Interviewer: What surface does this binder cover?

Designer: A largely loop-built patch of N-(5'-phosphoribosyl)anthranilate isomerase from Caldivirga, which the 63-residue minibinder meets with two helices. All structures and outcomes here are computed, and none has been checked by experiment.

Interviewer: The target sequence is: MTLLKVCGLTRRIDVEFIDKHADYAGFIIHSDVKTQRLLSPNEARDLASTLSKAKPVAVVRGLGLRDAVELATGLGFPILQYHGVVNVDEYLSGQGNINLAPVIEYSDDSTVVKTIEEYLTMSNVEYILIDAPKAGYRLFEYGLKIPLSIIRRVVGLSRIGVAGGIGPGNVKFIIKYNPFLIDVNSGVESSPGVKDWRLIMEVVKVIKGEGAP

The starting binder is: MTKEEIAEQLEKLLRFLASEFEKMVKEGASVDELEIFIRGARANLYDFFEDAEMALEEIKKNS

Predicted complex (target, then binder):
């Protein structure tokens, strides 16, 4: 069964809602790119502490891996989603006990597959996420920010998640490949940082097969 | 994105959204289902416009 992550959470009521329906809850605690979904570290810790079912994920962009690990670990997060290139040897020599979710920004299918293969040699990988680059990306089929070709190529690999423009209108074209994880953010919002619960429930219905209790 | 790519990508997104809505109507989608689609389309367009604004800022900085 495909897992669901909802990222970019900023409001307590949204966190409480998605705790019932998602497997991961993402909190952006550092970014070198302006985003209305950025939380102070203390806000993120406080929101994450209200979760009982979904696993909290600290999301970091624009720090070196060691600094990102120290930040997330110091706040008590069990998982770090890292938007940056991971040097496997450096990770193994210097990490704590946090589980890593490295993000691969899509460039082309063969490069992404090679990077996945390298990252799968690491221990304590929660998932590997394929996502769009922040700038210079283009739209692909069905309004997605990554092409179906890469999703097809990772069919049968464990712990490979997909992101990039996913919402109720296009999730049906991804779910048939049964990815490990689907990550949604802006595609289920009414405005930046504000989740639309009806959009989330439509995604849940597609992923979980009509939301059996 | 370049200025030309912004135009191309916007047209691609709008064509997708329009064709999908028409398909849903032809297949007898409920009013509630169509409302959910429209809300999702709004989210997609808002996200695209944010990305386009960032691209235009970058173009301006490099001019």
């Amino acid at each position: 069964m495909t897992l669901l992550k909802v990222c970019g959470l900023t409001r307590r009521i949204d966190v409480e809602f998605i705790d019932k329906h998602a497997d991961y809850a993402g909190f952006i605690i550092h970014s070198d790119v302006k985003t209305q979904r950025l939380l102070s570290p203390n806000e993120a810790r406080d929101l994450a502490s209200t979760l009982s079912k979904a696993k909290p994920v600290a999301v970091v962009r624009g720090l070196g891996l060691r600094d990102a690990v120290e930040l997330a670990t110091g706040l008590g997060f069990p998982i770090l989603q890292y938007h940056g290139v991971v040097n496997v040897d450096e990770y193994l020599s210097g990490q704590g006990n946090i589980n890593l979710a490295p993000v691969i920004e899509y460039s082309d299918d063969s490069t992404v597959v090679k990077t996945i293969e390298e990252y799968l040699t690491m221990s304590n990988v929660e998932y590997i996420l394929i996502d769009a680059p922040k700038a210079g990306y283009r739209l692909f089929e069905y309004g997605l920010k990554i092409p179906l070709s890469i999703i097809r190529r990772v069919v049968g690999l464990s712990r490979i998640g997909v992101a990039g423009g996913i919402g109720p209108g296009n999730v049906k074209f991804i779910i048939k490949y049964n990815p490990f994880l689907i990550d949604v953010n802006s595609g289920v919002e009414s405005s930046p940082g504000v989740k639309d619960w009806r959009l989330i429930m439509e995604v849940v219905k597609v992923i979980k097969g009509e939301g059996a209790p | 994105m370049t200025k030309e790519e912004i135009a191309e990508q916007l047209e691609k997104l709008l064509r997708f959204l329009a064709s999908e809505f028409e398909k849903m109507v032809k297949e007898g989608a409920s009013v509630d289902e169509l409302e959910i689609f429209i809300r999702g389309a709004r989210a997609n367009l808002y996200d695209f416009f944010e990305d386009a604004e960032m691209a235009l800022e970058e173009i301006k900085k490099n001019s």

Is binding preserved in the binder's A43L variant?

Designer: A43, in helix 2, rests against target G187. No, predicted binding is greatly reduced. No reliable bound arrangement emerges, probably because leucine cannot fit so close to the target backbone.

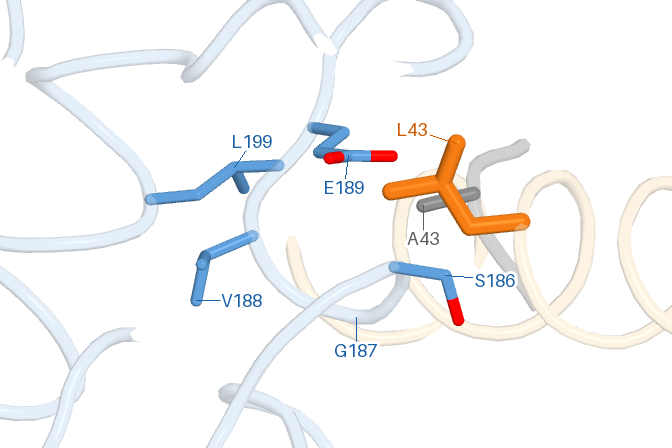
A43L near target G187 and L199, with the old side chain gray, the new one orange and target residues blue. Dashes in these pictures mark polar contacts in a single prediction; the discussion ignores those that don't recur across predictions.

Interviewer: Will L13M with R42T engage the target more strongly?

Designer: L13, in helix 1, touches target L139; R42, in helix 2, has no steady partner. No, less strongly, by prediction. M13 still meets L139, T42 stays unpartnered and binder F16 gains target G143, so the contacts don't explain the decline.

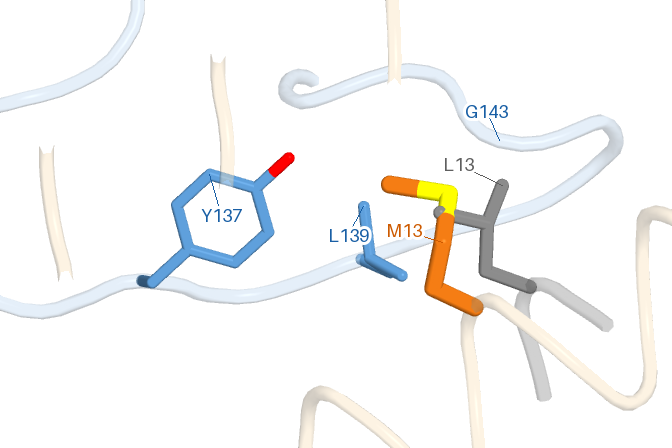
L13M near target Y137, L139 and G143.

Interviewer: Suppose I introduce R39E and R42Y. What happens?

Designer: R39 forms a salt bridge with target D196 and lies against R198 and L199; R42 is unpartnered. Predicted binding decreases. Y42 finds no partner, while E39 pairs with R198 but faces negatively charged D196, and binder E35 loses its bridge to R198. Repulsion and competition may both contribute.

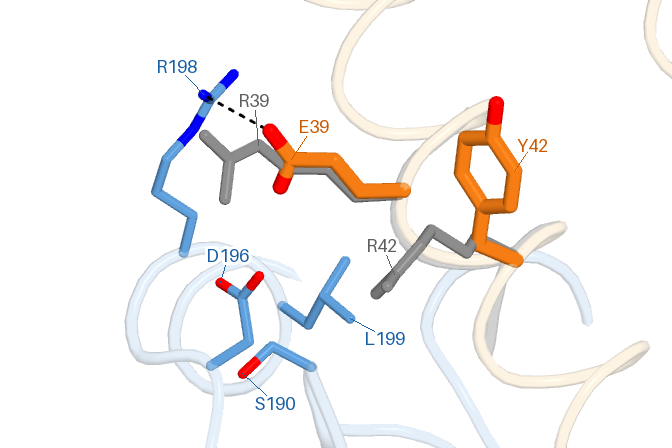
R39E and R42Y near target S190, D196 and R198.

Interviewer: Should I prioritize M1V with F16Y?

Designer: Terminal M1 grazes target G136 and Y137; F16, in helix 1, sits against Y142 and F173. There's no particular reason to, as expected binding is about unchanged. V1 settles against Y137, while Y16 keeps only Y142, perhaps an even trade.

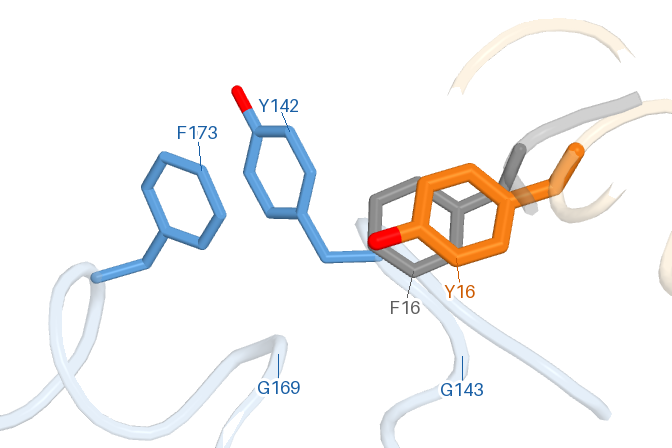
F16Y near target Y142 and F173.

Interviewer: Does binding survive Y46A?

Designer: Y46, in helix 2, just brushes target P192. Yes, modelled binding is essentially preserved. Alanine makes no lasting contact, suggesting the ring contributes little here.

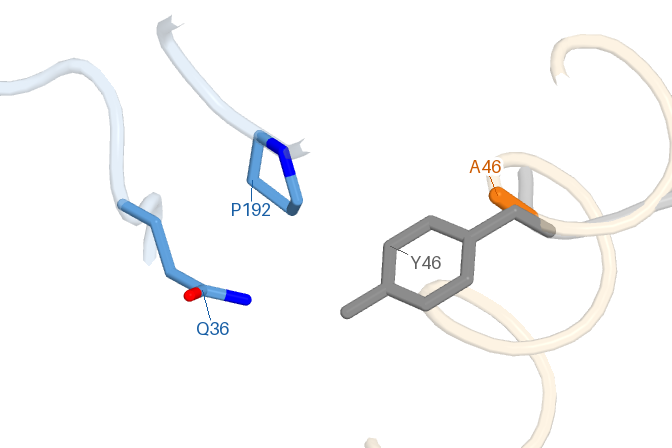
Y46A near target Q36 and P192.

Interviewer: Will K12Y with D47W strengthen the hold?

Designer: K12, in helix 1, hydrogen-bonds to target L139's backbone. D47, in helix 2, pairs with target K145 and hydrogen-bonds to S186. No, the predicted hold is far weaker, and the binder has no dependable placement. Bulky rings replacing those polar links are a plausible cause, though either substitution could be responsible.

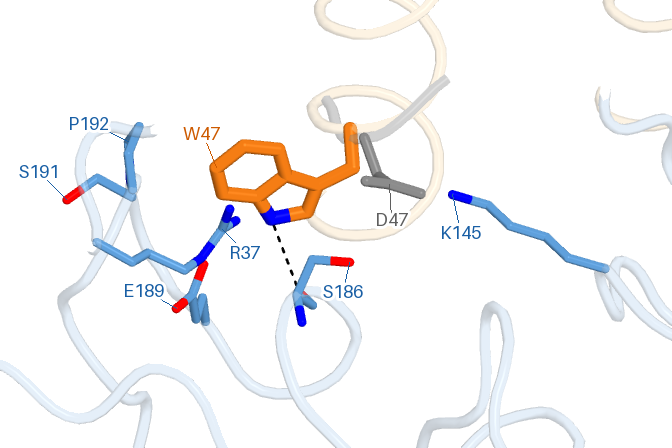
D47W near target R37, K145 and S186.

Interviewer: What happens with Y46W and E50S?

Designer: Both original residues skim target P192, and E50 also skims Q36 and R37. Computed binding stays put. W46 rests on P192 and S50 loses touch, so this edge seems tolerant.

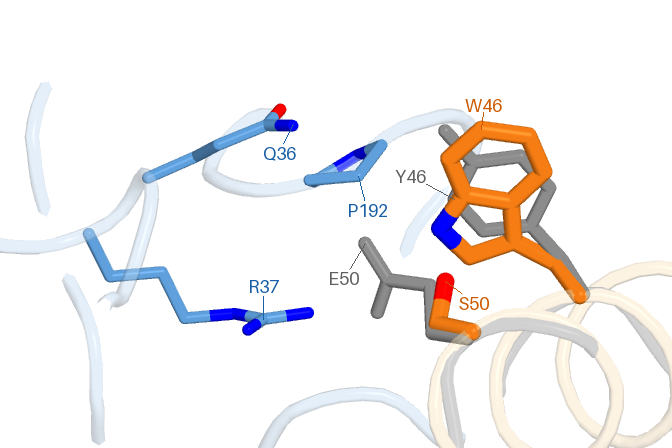
Y46W and E50S near target Q36, R37 and P192.

Interviewer: Does R39K with M54E deserve priority?

Designer: R39 bridges to target D196, while M54, further along helix 2, grazes V33 and K134. Not particularly; predicted binding is about the same. K39 retains D196 and L199, and E54 has no steady contact. Lysine apparently supplies the positive charge adequately.

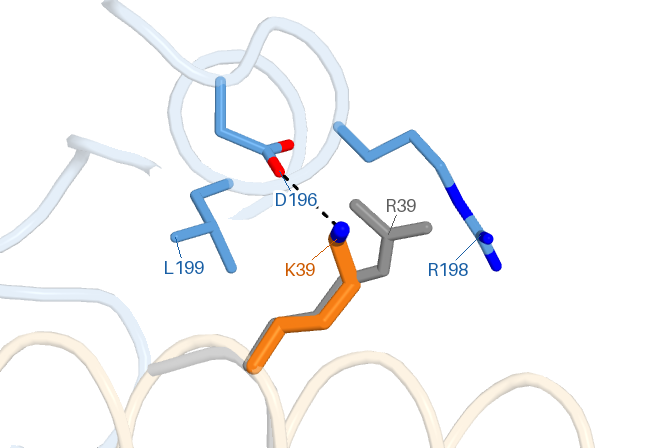
R39K near target D196, R198 and L199.

Interviewer: Is binding preserved with D32E?

Designer: D32, in helix 2, scarcely reaches target R198. Yes, essentially preserved in the prediction. The longer acid still only brushes R198, which probably explains it. The starting design remains the running best.

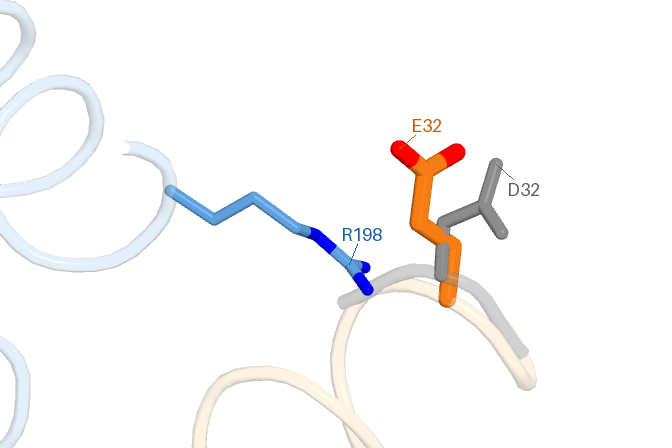
D32E near target R198.

Interviewer: Will L17Y let the binder engage more strongly?

Designer: L17, in helix 1, has no lasting target contact. Yes, more strongly by prediction, making this the running best. Y17 has none either, but binder N44 gains a hydrogen bond to target G165's backbone. Tyrosine may act indirectly, adjusting how the helices sit.

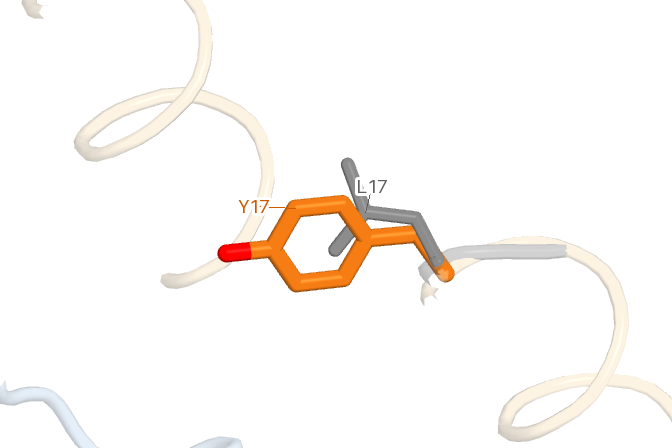
L17Y, with no target residue close enough to draw.

Interviewer: What if I add D47L to that?

Designer: Here D47 pairs with target K145 and touches S186. Predicted binding decreases sharply, with no convincing bound arrangement. Leucine cannot form a salt bridge, so K145 probably needs an acidic partner at this position.

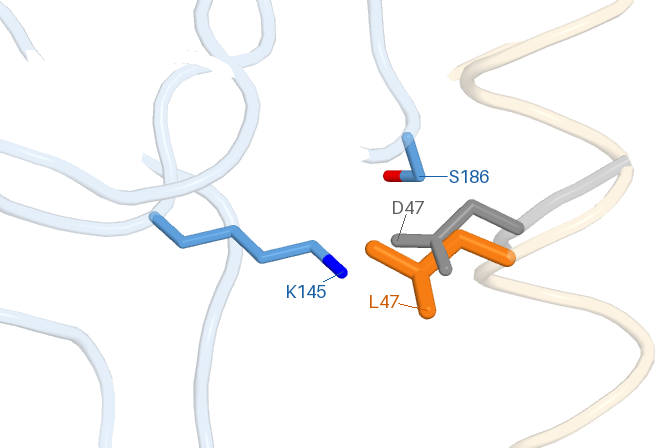
D47L near target K145 and S186.

Interviewer: Should I prioritize Q9N with D47E?

Designer: Q9, in helix 1, lies against target R138 and L139, hydrogen-bonding to the latter's backbone; D47 meets K145 and S186. Yes, expected binding rises, and both substitutions join L17Y in the running best. N9 adds a hydrogen bond to target Y137's backbone, E47 keeps K145 and hydrogen-bonds to S186, and binder M1 engages target A135 through Y137. Similar chemistry with different reach may fit better, but neither substitution can be credited alone.

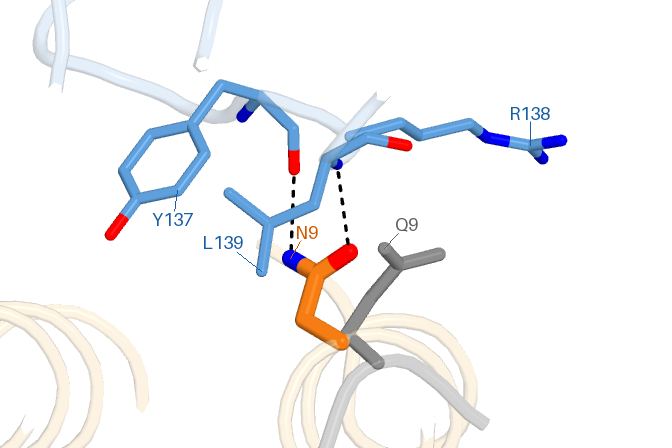
Q9N near target Y137, R138 and L139.

Interviewer: Is binding preserved with K12E and R42G?

Designer: In the running best, K12 touches target L139 and hydrogen-bonds to its backbone, while R42 now bonds to S190's backbone. No, predicted binding is much reduced. E12 merely grazes target F140, and G42 has no steady contact. Losing both donors to backbone carbonyls probably hurts, and glycine may also loosen the helix.

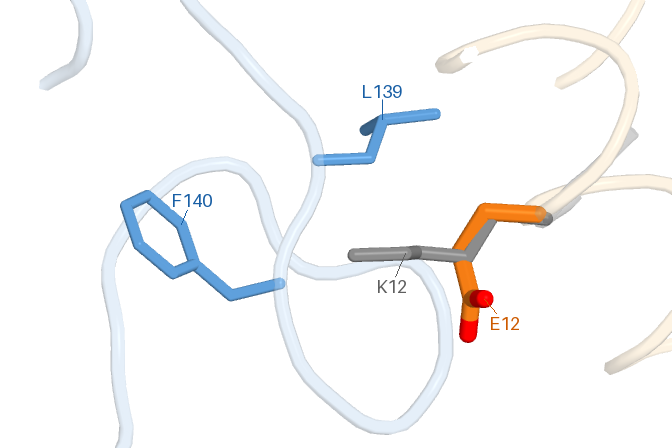
K12E near target L139 and F140.

Interviewer: Will N44Y with Y46T give stronger engagement?

Designer: In helix 2, N44 bonds to target G165's backbone and Y46 now rests on P192. No, modelled engagement is weaker. Y44 bonds instead to target G143's backbone and presses against K145 and G165. T46 loses P192, and binder E50 loses a hydrogen bond to target Q36. The new contacts apparently don't repay those losses.

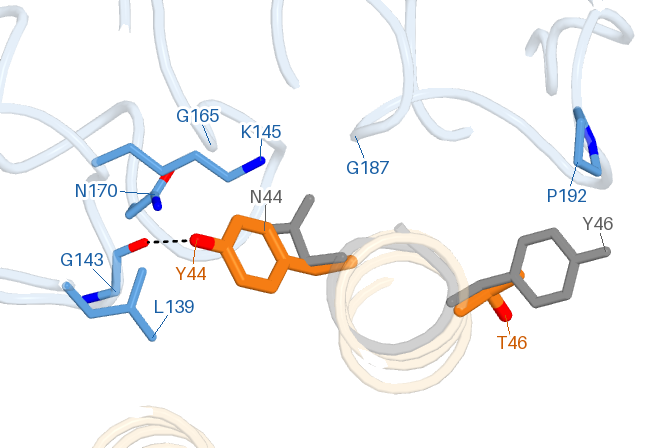
N44Y and Y46T near target G143, K145, G165 and P192.

Interviewer: What happens if I introduce E47L?

Designer: E47 has a salt bridge to target K145 and a hydrogen bond to S186. Computed binding decreases greatly. Leucine still touches S186 but forms neither link, and binder M1 loses target A135 and G136. As with D47L, nonpolar contact seems a poor replacement for a carboxylate.

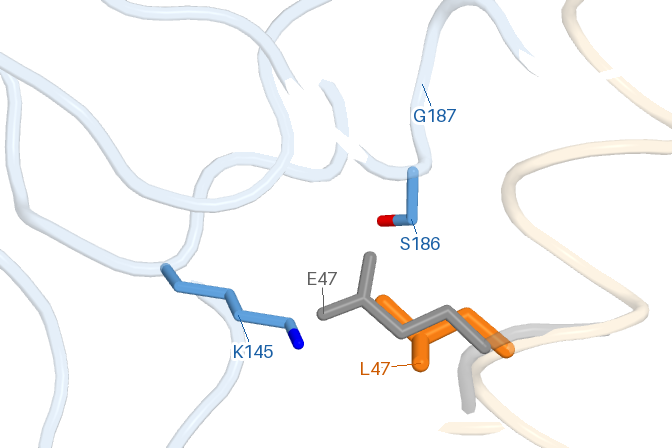
E47L near target K145, S186 and G187.

Interviewer: Should N9D with F37H be a priority?

Designer: N9 touches target R138 and L139 and bonds to the backbones of Y137 and L139; F37, in helix 2, rests on G169. Yes, predicted binding rises, and both substitutions are kept. D9 gains a salt bridge to R138 and retains L139, which binder F48 now touches again. The charge pairing may outweigh the loss of the Y137 bond, M1's contacts and position 37's contact, although H37 could contribute indirectly.

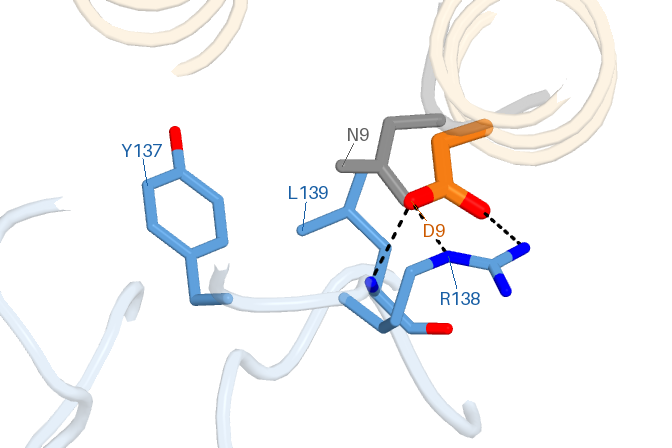
N9D near target Y137, R138 and L139.

Interviewer: Which design is best overall?

Designer: That last variant, carrying Q9D, L17Y, F37H and D47E relative to the start, which it far surpasses in predicted binding. Its sequence is: MTKEEIAEDLEKLLRFYASEFEKMVKEGASVDELEIHIRGARANLYEFFEDAEMALEEIKKNS

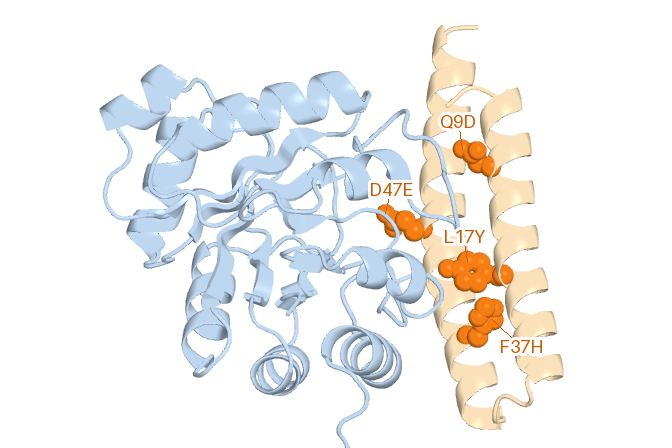
The final complex, with the target pale blue, the binder pale orange and side chains that differ from the start as orange spheres.

Interviewer: So what does this target want from a binder?

Designer: The predictions favor matched charges, most clearly an acid at binder position 47 facing target K145, which binder D51 also meets. Binder E5, E8 and D9 surround target R138, while binder E20 and E35 pair with target K172 and R198. Position 39 suits arginine or lysine facing target D196.

They also favor hydrogen-bond donors at binder K12, R42 and N44 for the target's loop backbones. Nonpolar contact comes from binder L13 and F48 on target L139, F16 on Y142 and F173, and a small A43 against G187. Tyrosine at binder position 17 helps without steady contact, while positions 32, 46 and 50 tolerate the changes tried in the starting design.

The predictions argue against bulk at 43 and leucine at 47. With less certainty, because these come from paired substitutions, they also disfavor reversed charge at 12 or 39, glycine at 42, and large rings at 44 or 47.